# An antibody Fv against a DUF370 protein, edit by edit

The most distinctive residue of this site is a lysine, which projects from a short helix of the target into a cradle of heavy-chain side chains. Just past it runs a hydrophobic strand, flanked by a second helix. The target is a DUF370 domain-containing protein from Eubacteriales, possibly just one domain of it, and the binder is an antibody Fv.

Target sequence: MILHIGAREMVFLKDIVAIIRYEGLSQSKDGKSYLGELKAQNHLVDISGGRPSSLVVLKDGRCYLSAISAPTLLHRYEEGGLLDGDEQL

Starting design: VH: QVQLVQSGAEVKKPGASVKLSCKASGFTFTNYYMSWVRQAPGQGLEWMGEIDLGSGSTNYAQKFQGRVTITADTSTSTAYMELSSLRSEDTAVYYCARQDAPTVRGENYFILRSGFSWGQGTLVTVSS VL: DIQMTQSPSSLSASVGDKVTITCHASQGISIILAWYQQKPGKAPKPLIYAASNLESGVPSRFSGGGSGADYTLTISSLQPEDFATYYCQQHLRLPLTFGQGTKVEIK

Co-folded model of the target and the binder:
Amino acid sequence: MILHIGAREMVFLKDIVAIIRYEGLSQSKDGKSYLGELKAQNHLVDISGGRPSSLVVLKDGRCYLSAISAPTLLHRYEEGGLLDGDEQL
Amino acid sequence: QVQLVQSGAEVKKPGASVKLSCKASGFTFTNYYMSWVRQAPGQGLEWMGEIDLGSGSTNYAQKFQGRVTITADTSTSTAYMELSSLRSEDTAVYYCARQDAPTVRGENYFILRSGFSWGQGTLVTVSS
Amino acid sequence: DIQMTQSPSSLSASVGDKVTITCHASQGISIILAWYQQKPGKAPKPLIYAASNLESGVPSRFSGGGSGADYTLTISSLQPEDFATYYCQQHLRLPLTFGQGTKVEIK
Repeated sequence: MILHIGAREMVFLKDIVAIIRYEGLSQSKDGKSYLGELKAQNHLVDISGGRPSSLVVLKDGRCYLSAISAPTLLHRYEEGGLLDGDEQL
Repeated sequence: QVQLVQSGAEVKKPGASVKLSCKASGFTFTNYYMSWVRQAPGQGLEWMGEIDLGSGSTNYAQKFQGRVTITADTSTSTAYMELSSLRSEDTAVYYCARQDAPTVRGENYFILRSGFSWGQGTLVTVSS
Repeated sequence: DIQMTQSPSSLSASVGDKVTITCHASQGISIILAWYQQKPGKAPKPLIYAASNLESGVPSRFSGGGSGADYTLTISSLQPEDFATYYCQQHLRLPLTFGQGTKVEIK
């Protein structure tokens, strides 16, 4: 089962550890420190096109900044995502 | 109810291998990751690696890379861990643990993976 | 790798005391942290997930808190059955890592 997280990126549902609102993250001391650590480690992948709305945290250490809101991604997650090969043309 | 039932205690000599089993019930086996964690006598907990019980894909801690092999049999809902080239410092209780997947909703975040459900542990003693 | 450091390594306290155990992560872990209680000869028992959520059946005297890199486990009124070793664990990313443990002894 896969989840579309924007910019044609897809991740397996089992690999998602957390989905975080970017606004809350970028406006707190702890959130800014976390983002800085991710950048320093080259673990932060920005796929938002300059309009980050959420951070998708994966178990392998990669984190995606997505333009899709955290509530929208959770809704897709709870609906079970897509099967491998259920891609639209 | 999640149940993880592990195989019995093992006594091994240095240089041997051991293969432990973990029989799961009470959940859809292929939907989860299973980890193996060990604890030497009087010591803390040490994560060894994990397997995606559906795909068979594995991740190992660097310390065990090359000595540990984690596998699963979906037809019997059983996970396995094999540790090779045993030394006396490998004497430990070995646990299987399922990665739990609660959905925790906070104001600014959703936590989708947190916590383990543990098996009872298997003592492996390595002595000459 | 994310290193987890617990403080103190051990403590002794009386029944009824408030006990606080801290867990420091080498980097922010965004509350993706669990706490376990372990008694001698037993598997770890889940206490808390996602930093502050009590596992089912865990007495309300246990609580968790913290954010960023710094987390606490608090026992508001220590009971004789709380003699154990306590571990924190981060689940943010691989390799999964535990604190070294805090042994709580009751006088």

All structures and outcomes here come from computational predictions assessed at the interface, and none is measured. HC and LC mark the binder's heavy and light chains, numbered sequentially along each chain.

The lysine is target K14, which meets HC T30, Y33, D52 and R113. CDR-H3 pairs its backbone with target V17, I19 and R21 along the strand, while CDR-L3 reaches target Q41, K59 and G61. Each trial is compared with the reference, the best design so far, and its edits are kept only if they improve on it.

## Trial 1: HC D52→E + HC R105→N + HC F110→G + LC R93→Y

Together, these edits are predicted to be severely damaging. In the reference, HC D52 and R105 form salt bridges with target K14 and E78, respectively. HC F110 sits between the target's strand and helix, and LC R93 hydrogen bonds to target Q41. The variant cannot be placed reliably, so its contacts are unknown and the blame cannot be divided.

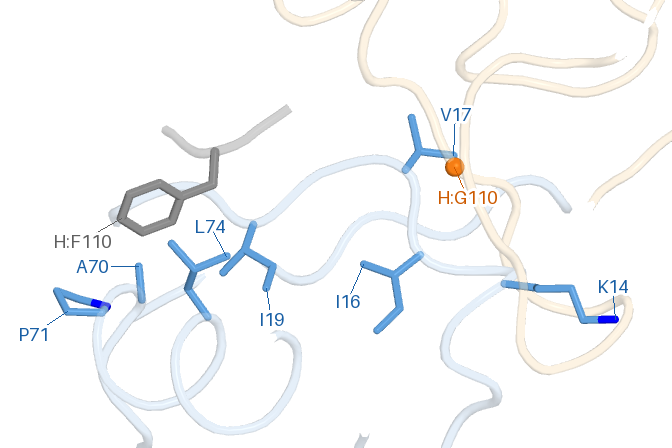
HC F110→G, overlaid on the earlier pose near target I19, A70, P71 and L74, with the old side chain gray, the new one orange and target residues blue. Only one of the repeated predictions is pictured each time, with dashes for its possible hydrogen bonds; the description keeps to bonds found in a majority of the models.

## Trial 2: HC Y109→R + HC F110→G + HC L112→V + LC L94→A

This variant is expected to be a much weaker binder. The three CDR-H3 residues originally cover target I16, I19, I20 and the neighboring helix, but their replacements only graze the strand. LC A94 loses the leucine's hold on target K59.

The Fv shifts and finds new contacts with target Y34, L74 and Y77, while the backbone bond from HC N108 to target R21 and the salt bridge to target E78 disappear. Stripping so much hydrophobic surface at once probably unseats the loop.

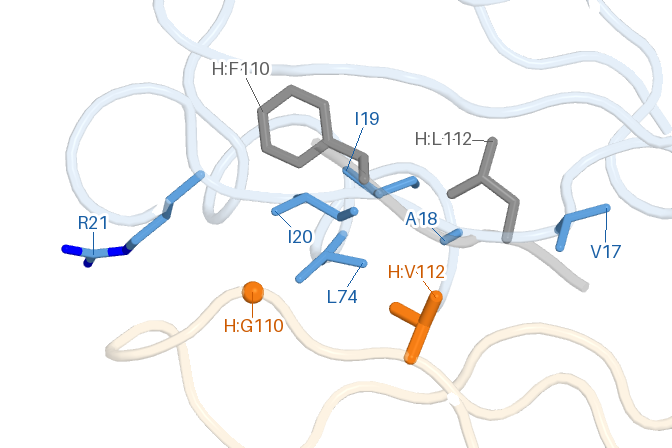
HC L112→V and F110→G near target V17, A18, I19 and L74, with the old binder superposed on the new pose.

## Trial 3: HC F110→L

Leucine at this CDR-H3 position is predicted to be highly damaging. It keeps the backbone hydrogen bond to target I19 and still touches I19, A70 and L74, but no longer reaches P71. Elsewhere, hydrogen bonds to target D30, Q41 and Y77 are lost, and HC D52 sits close to the like-charged target D15.

Aromatic rings stack well against proline, and I suspect the broad phenyl ring also sets how the whole Fv sits. Hydrophobicity alone seems insufficient here.

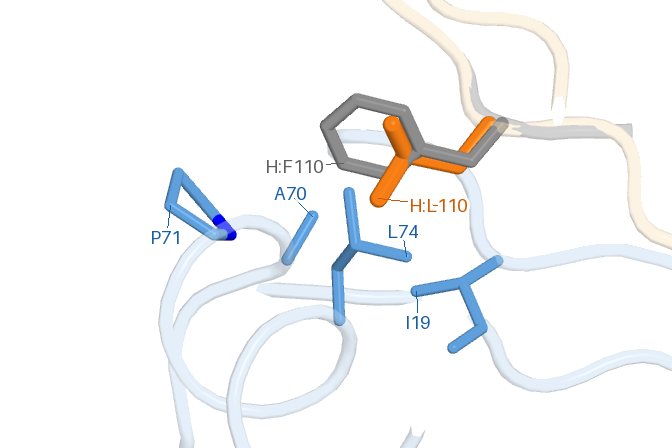
HC F110→L among target I19, A70, P71 and L74.

## Trial 4: HC Y32→M + HC Y109→R + HC F110→L + LC G28→R

The combination is expected to give a far weaker binder. In the reference, HC Y32 only brushes target K14, LC G28 skims target Y34 and E37, and HC Y109 rests against target I20. No dependable pose emerges for the variant. HC F110→L is costly by itself and could account for the result, so we learn little about the other edits.

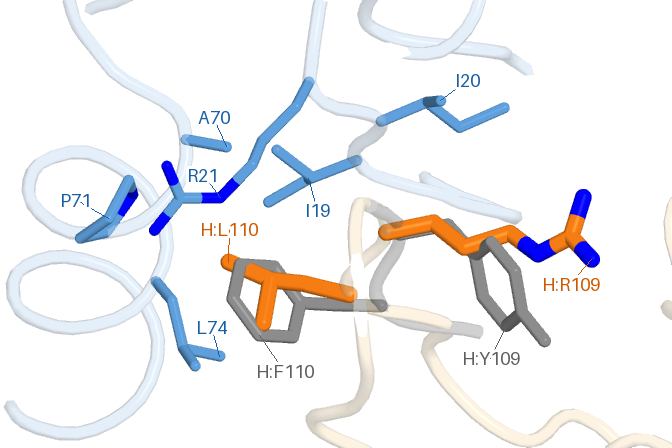
HC F110→L and Y109→R near target I19, I20, R21, P71 and L74.

## Trial 5: LC R93→Y

On its own, this CDR-L3 edit is predicted to do heavy damage. The arginine hydrogen bonds to target Q41 and lies against G61, whereas with tyrosine the complex has no trustworthy arrangement. A long, flexible hydrogen-bond donor may fit this polar edge in a way a rigid ring cannot. This edit alone could also explain trial 1.

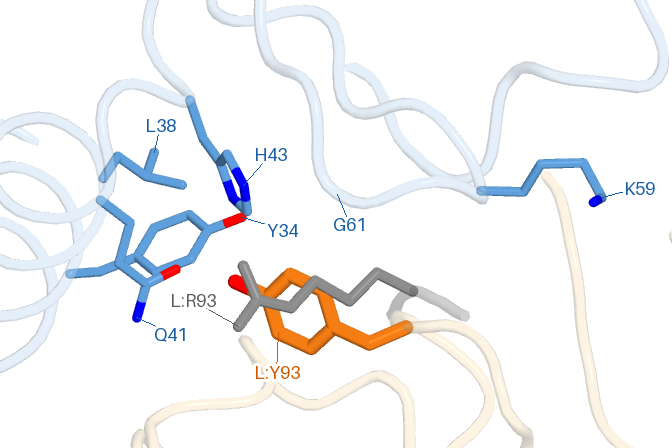
LC R93→Y near target Q41, H43, K59 and G61.

## Trial 6: HC Y33→D

Aspartate here in CDR-H1 is predicted to be tolerated, leaving the design about level with the reference. The tyrosine lies against target K14 and K59 and hydrogen bonds to D15. Aspartate gives these up for a salt bridge with target K59, and HC R113 loses its bond to target Y77. The new charge pair seems to offset the losses, but without a gain the tyrosine stays.

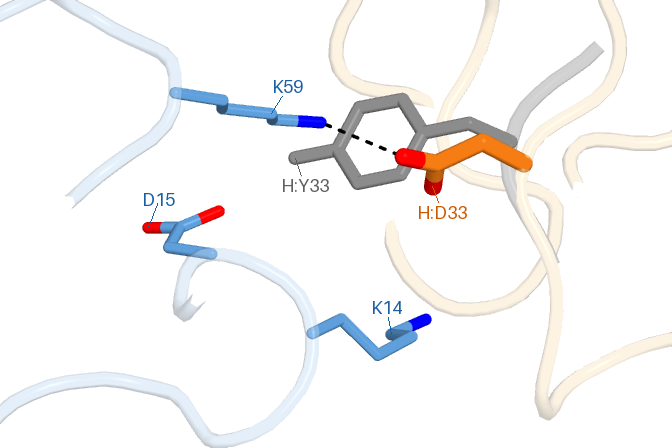
HC Y33→D beside target K14, D15 and K59.

## Trial 7: HC R113→V

With valine at this CDR-H3 position, the Fv is expected to be a weaker binder. The arginine hydrogen bonds to the backbone of target L13 and K14 and to Y77, and pairs its own backbone with target V17. Valine retains only a nonpolar contact with V17, and LC S67 loses its bond to target D30. The likely cost is that a short hydrocarbon side chain cannot reach or satisfy the carbonyls at the end of the helix.

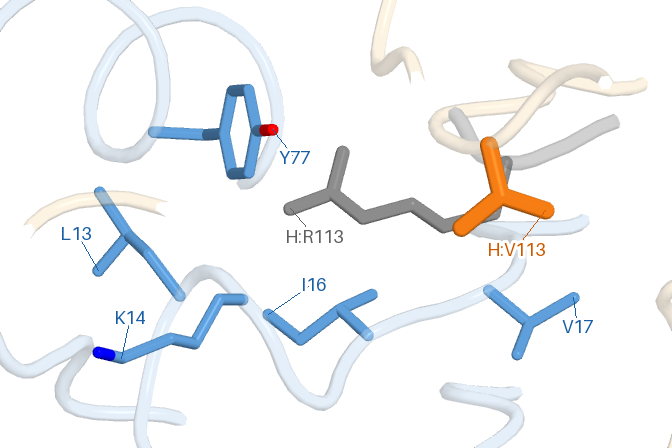
HC R113→V with target L13, K14, I16, V17 and Y77.

## Trial 8: HC Y32→F

Removing this hydroxyl is predicted to be tolerated, with essentially no change. Either ring makes only glancing contact with target K14, so the hydroxyl apparently contributes little. The edit is not kept.

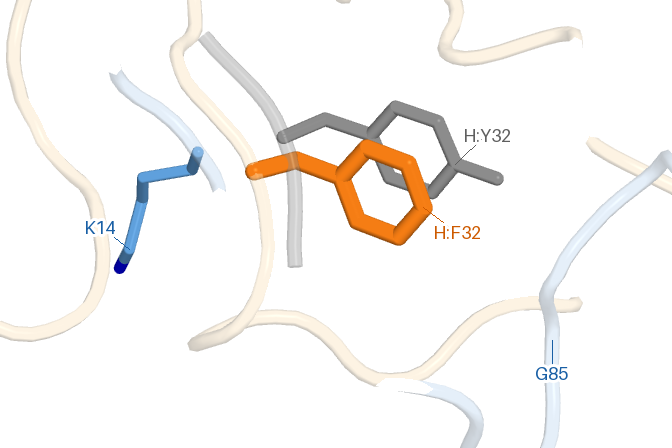
HC Y32→F near target K14 and G85.

## Trial 9: HC Y33→K

A much weaker binder is expected from this edit. Unlike the tyrosine, the lysine makes no stable contact with the target. The Fv moves, breaking the contacts of HC T30 and D52 with target K14 and the salt bridge from HC E50 to target K59. New contacts with target I20, Y34 and Y77 do not compensate.

Since tyrosine and aspartate are both accepted here, the simplest reading is that a positive charge is repelled by the two target lysines.

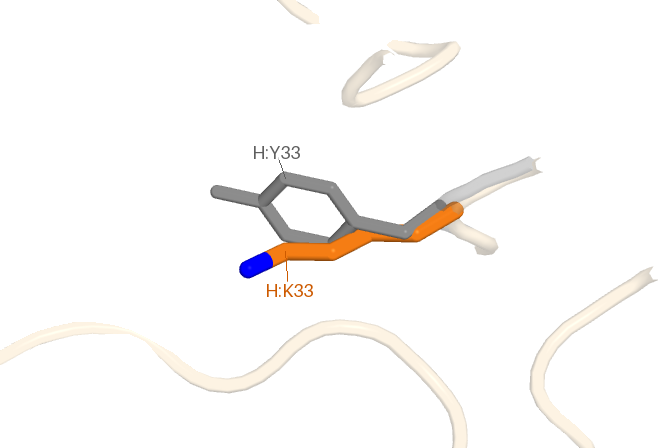
HC Y33→K, with the old binder superposed on the new pose and no target residue near enough to draw.

## Trial 10: HC I111→K

This CDR-H3 edit is predicted to be very damaging. The isoleucine has only marginal contact with target V17 and A18, yet the lysine variant yields no credible pose. Those light contacts do not explain so large an effect. Perhaps the isoleucine supports the loop between HC F110 and L112, or a charge is unwelcome beside the nonpolar strand.

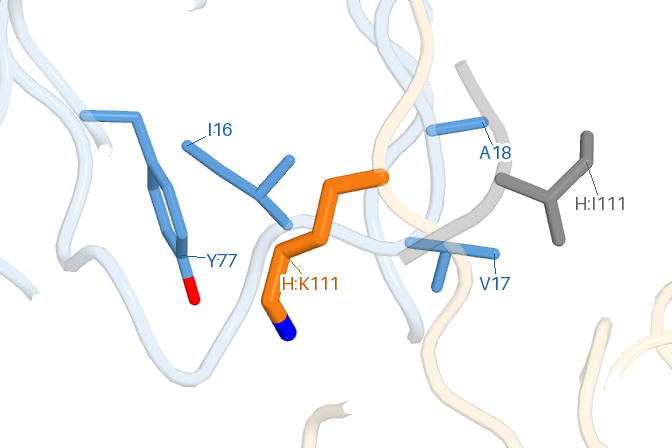
HC I111→K near target I16, V17, A18 and Y77.

## Trial 11: HC F116→Y

Adding a hydroxyl at the base of CDR-H3 is predicted to be advantageous. Neither ring is in steady contact with the target, but HC Q99 gains a hydrogen bond to target K59. The effect is presumably indirect, perhaps through the positioning of the loop. HC Y116 is carried forward into the new reference.

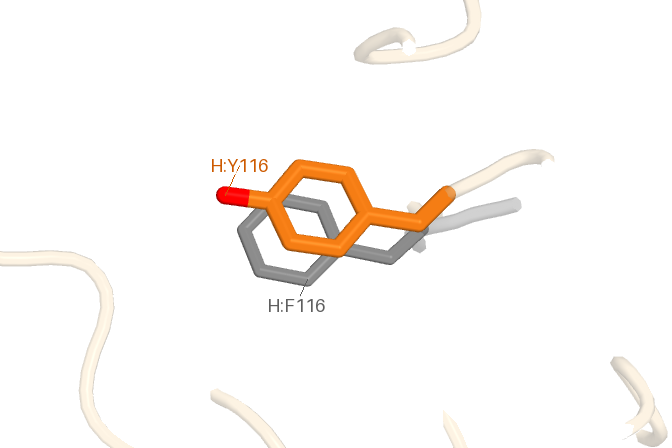
HC F116→Y, with no target residue close enough to show.

## Trial 12: HC L112→I

The isoleucine variant is expected to be a far weaker binder. Leucine nestles among target I16, I19 and Y77. Isoleucine keeps I16, Y77 and the backbone bond to target V17, but trades contact with I19 for V17. Branching closer to the backbone probably leaves the space beside I19 unfilled, although that is a small change for so large a penalty.

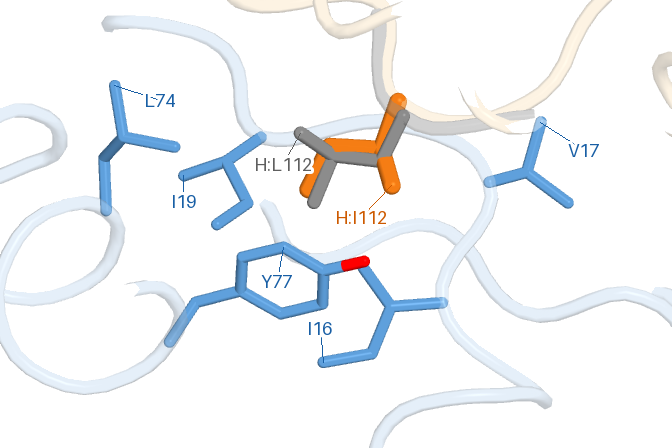
HC L112→I among target I16, V17, I19, L74 and Y77.

## Trial 13: HC N31→W + HC A101→Y + HC R105→K + HC Y109→I

As a set, these edits are predicted to be tolerated, with no real net change. HC W31 reaches target Q88, and HC Y101 lies along target K14 and bonds to its backbone. HC K105 preserves the salt bridge to target E78 and touches L74, while HC I109 settles against target A18 and I20.

Against this, HC Q99 loses its bond to target K59, and HC R113 moves from target K14 toward I16 and the like-charged K59. Gains and losses may cancel, and the set is not carried forward.

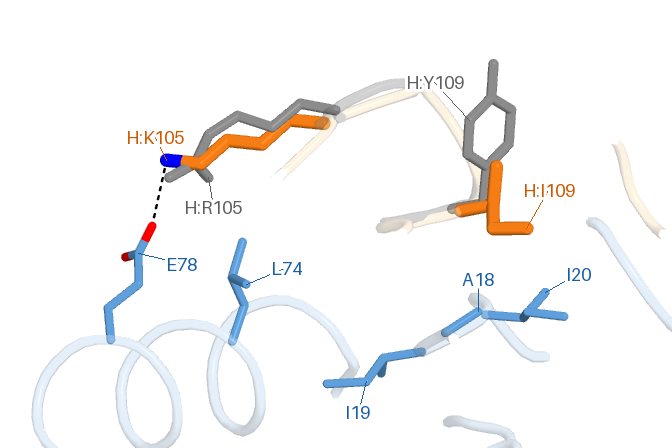
HC R105→K and Y109→I near target A18, I20, L74 and E78.

## Trial 14: LC S30→V

Valine at this CDR-L1 position is expected to make a stronger binder. Serine only skirts target Y34, whereas valine fits against both Y34 and I20. A small nonpolar side chain plausibly covers this hydrophobic patch better than a hydroxyl does. LC V30 joins HC Y116 in the reference.

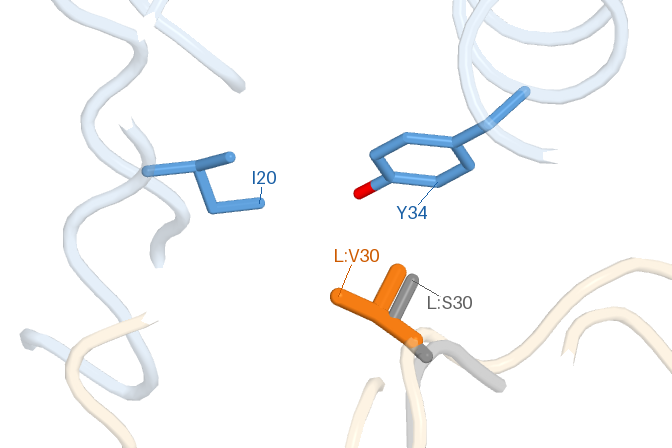
LC S30→V beside target I20 and Y34.

## Trial 15: HC N31→K + HC T103→I + HC Y109→I + LC H91→Y

These edits together are predicted to be advantageous. HC K31 forms salt bridges with target D84 and D86, where asparagine merely brushed target K14. HC I103 turns the threonine's faint contacts with target L74, Y77 and E78 into close packing. HC I109 adds target A18 to the tyrosine's contact with I20, and LC Y91, like the histidine, hardly meets target V17.

HC Q99 loses its bond to target K59, and HC R113 lets go of target V17. The new charge pairs and nonpolar contacts probably outweigh this, though no single edit can be credited. The whole set is kept.

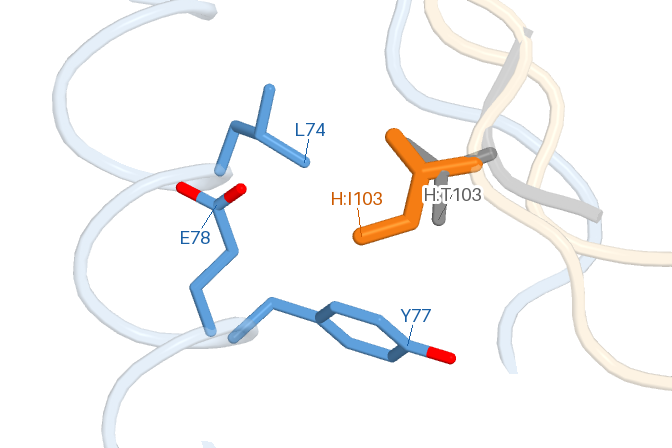
HC T103→I against target L74, Y77 and E78.

## The final design

The best design overall comes from trial 15 and carries HC N31→K + HC T103→I + HC Y109→I + HC F116→Y + LC S30→V + LC H91→Y. Its interface is modelled with confidence, and it is expected to be a much stronger binder than the starting Fv.

Final sequence: VH: QVQLVQSGAEVKKPGASVKLSCKASGFTFTKYYMSWVRQAPGQGLEWMGEIDLGSGSTNYAQKFQGRVTITADTSTSTAYMELSSLRSEDTAVYYCARQDAPIVRGENIFILRSGYSWGQGTLVTVSS VL: DIQMTQSPSSLSASVGDKVTITCHASQGIVIILAWYQQKPGKAPKPLIYAASNLESGVPSRFSGGGSGADYTLTISSLQPEDFATYYCQQYLRLPLTFGQGTKVEIK

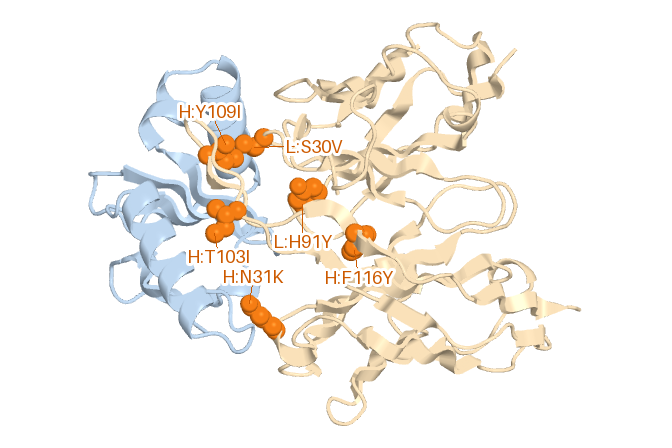
The whole final complex, with the target pale blue, the binder pale orange and side chains that differ from the start as orange spheres.

## What this target wants

The predictions favor a CDR-H3 that pairs with the target's strand and fills the space beside it with precisely shaped side chains: phenylalanine at HC 110 against target I19 and P71, and leucine at HC 112 against target I16, I19 and Y77, with isoleucine between them. They favor arginine at HC 113 for the target's backbone carbonyls and at LC 93 for target Q41. Target K14 and K59 are met by acidic HC D52 and E50, with tyrosine or aspartate at HC 33, and target E78 by a basic residue at HC 105.

Predicted gains lie around this core, with valine at LC 30 and, indirectly, tyrosine at HC 116. Lysine at HC 31 and isoleucines at HC 103 and 109 also look suitable, but are supported only as part of a group. The predictions argue against lysine at HC 33 or 111, against replacing the arginines at HC 113 and LC 93 with short or rigid side chains, and against even conservative-looking swaps at HC 110 and 112.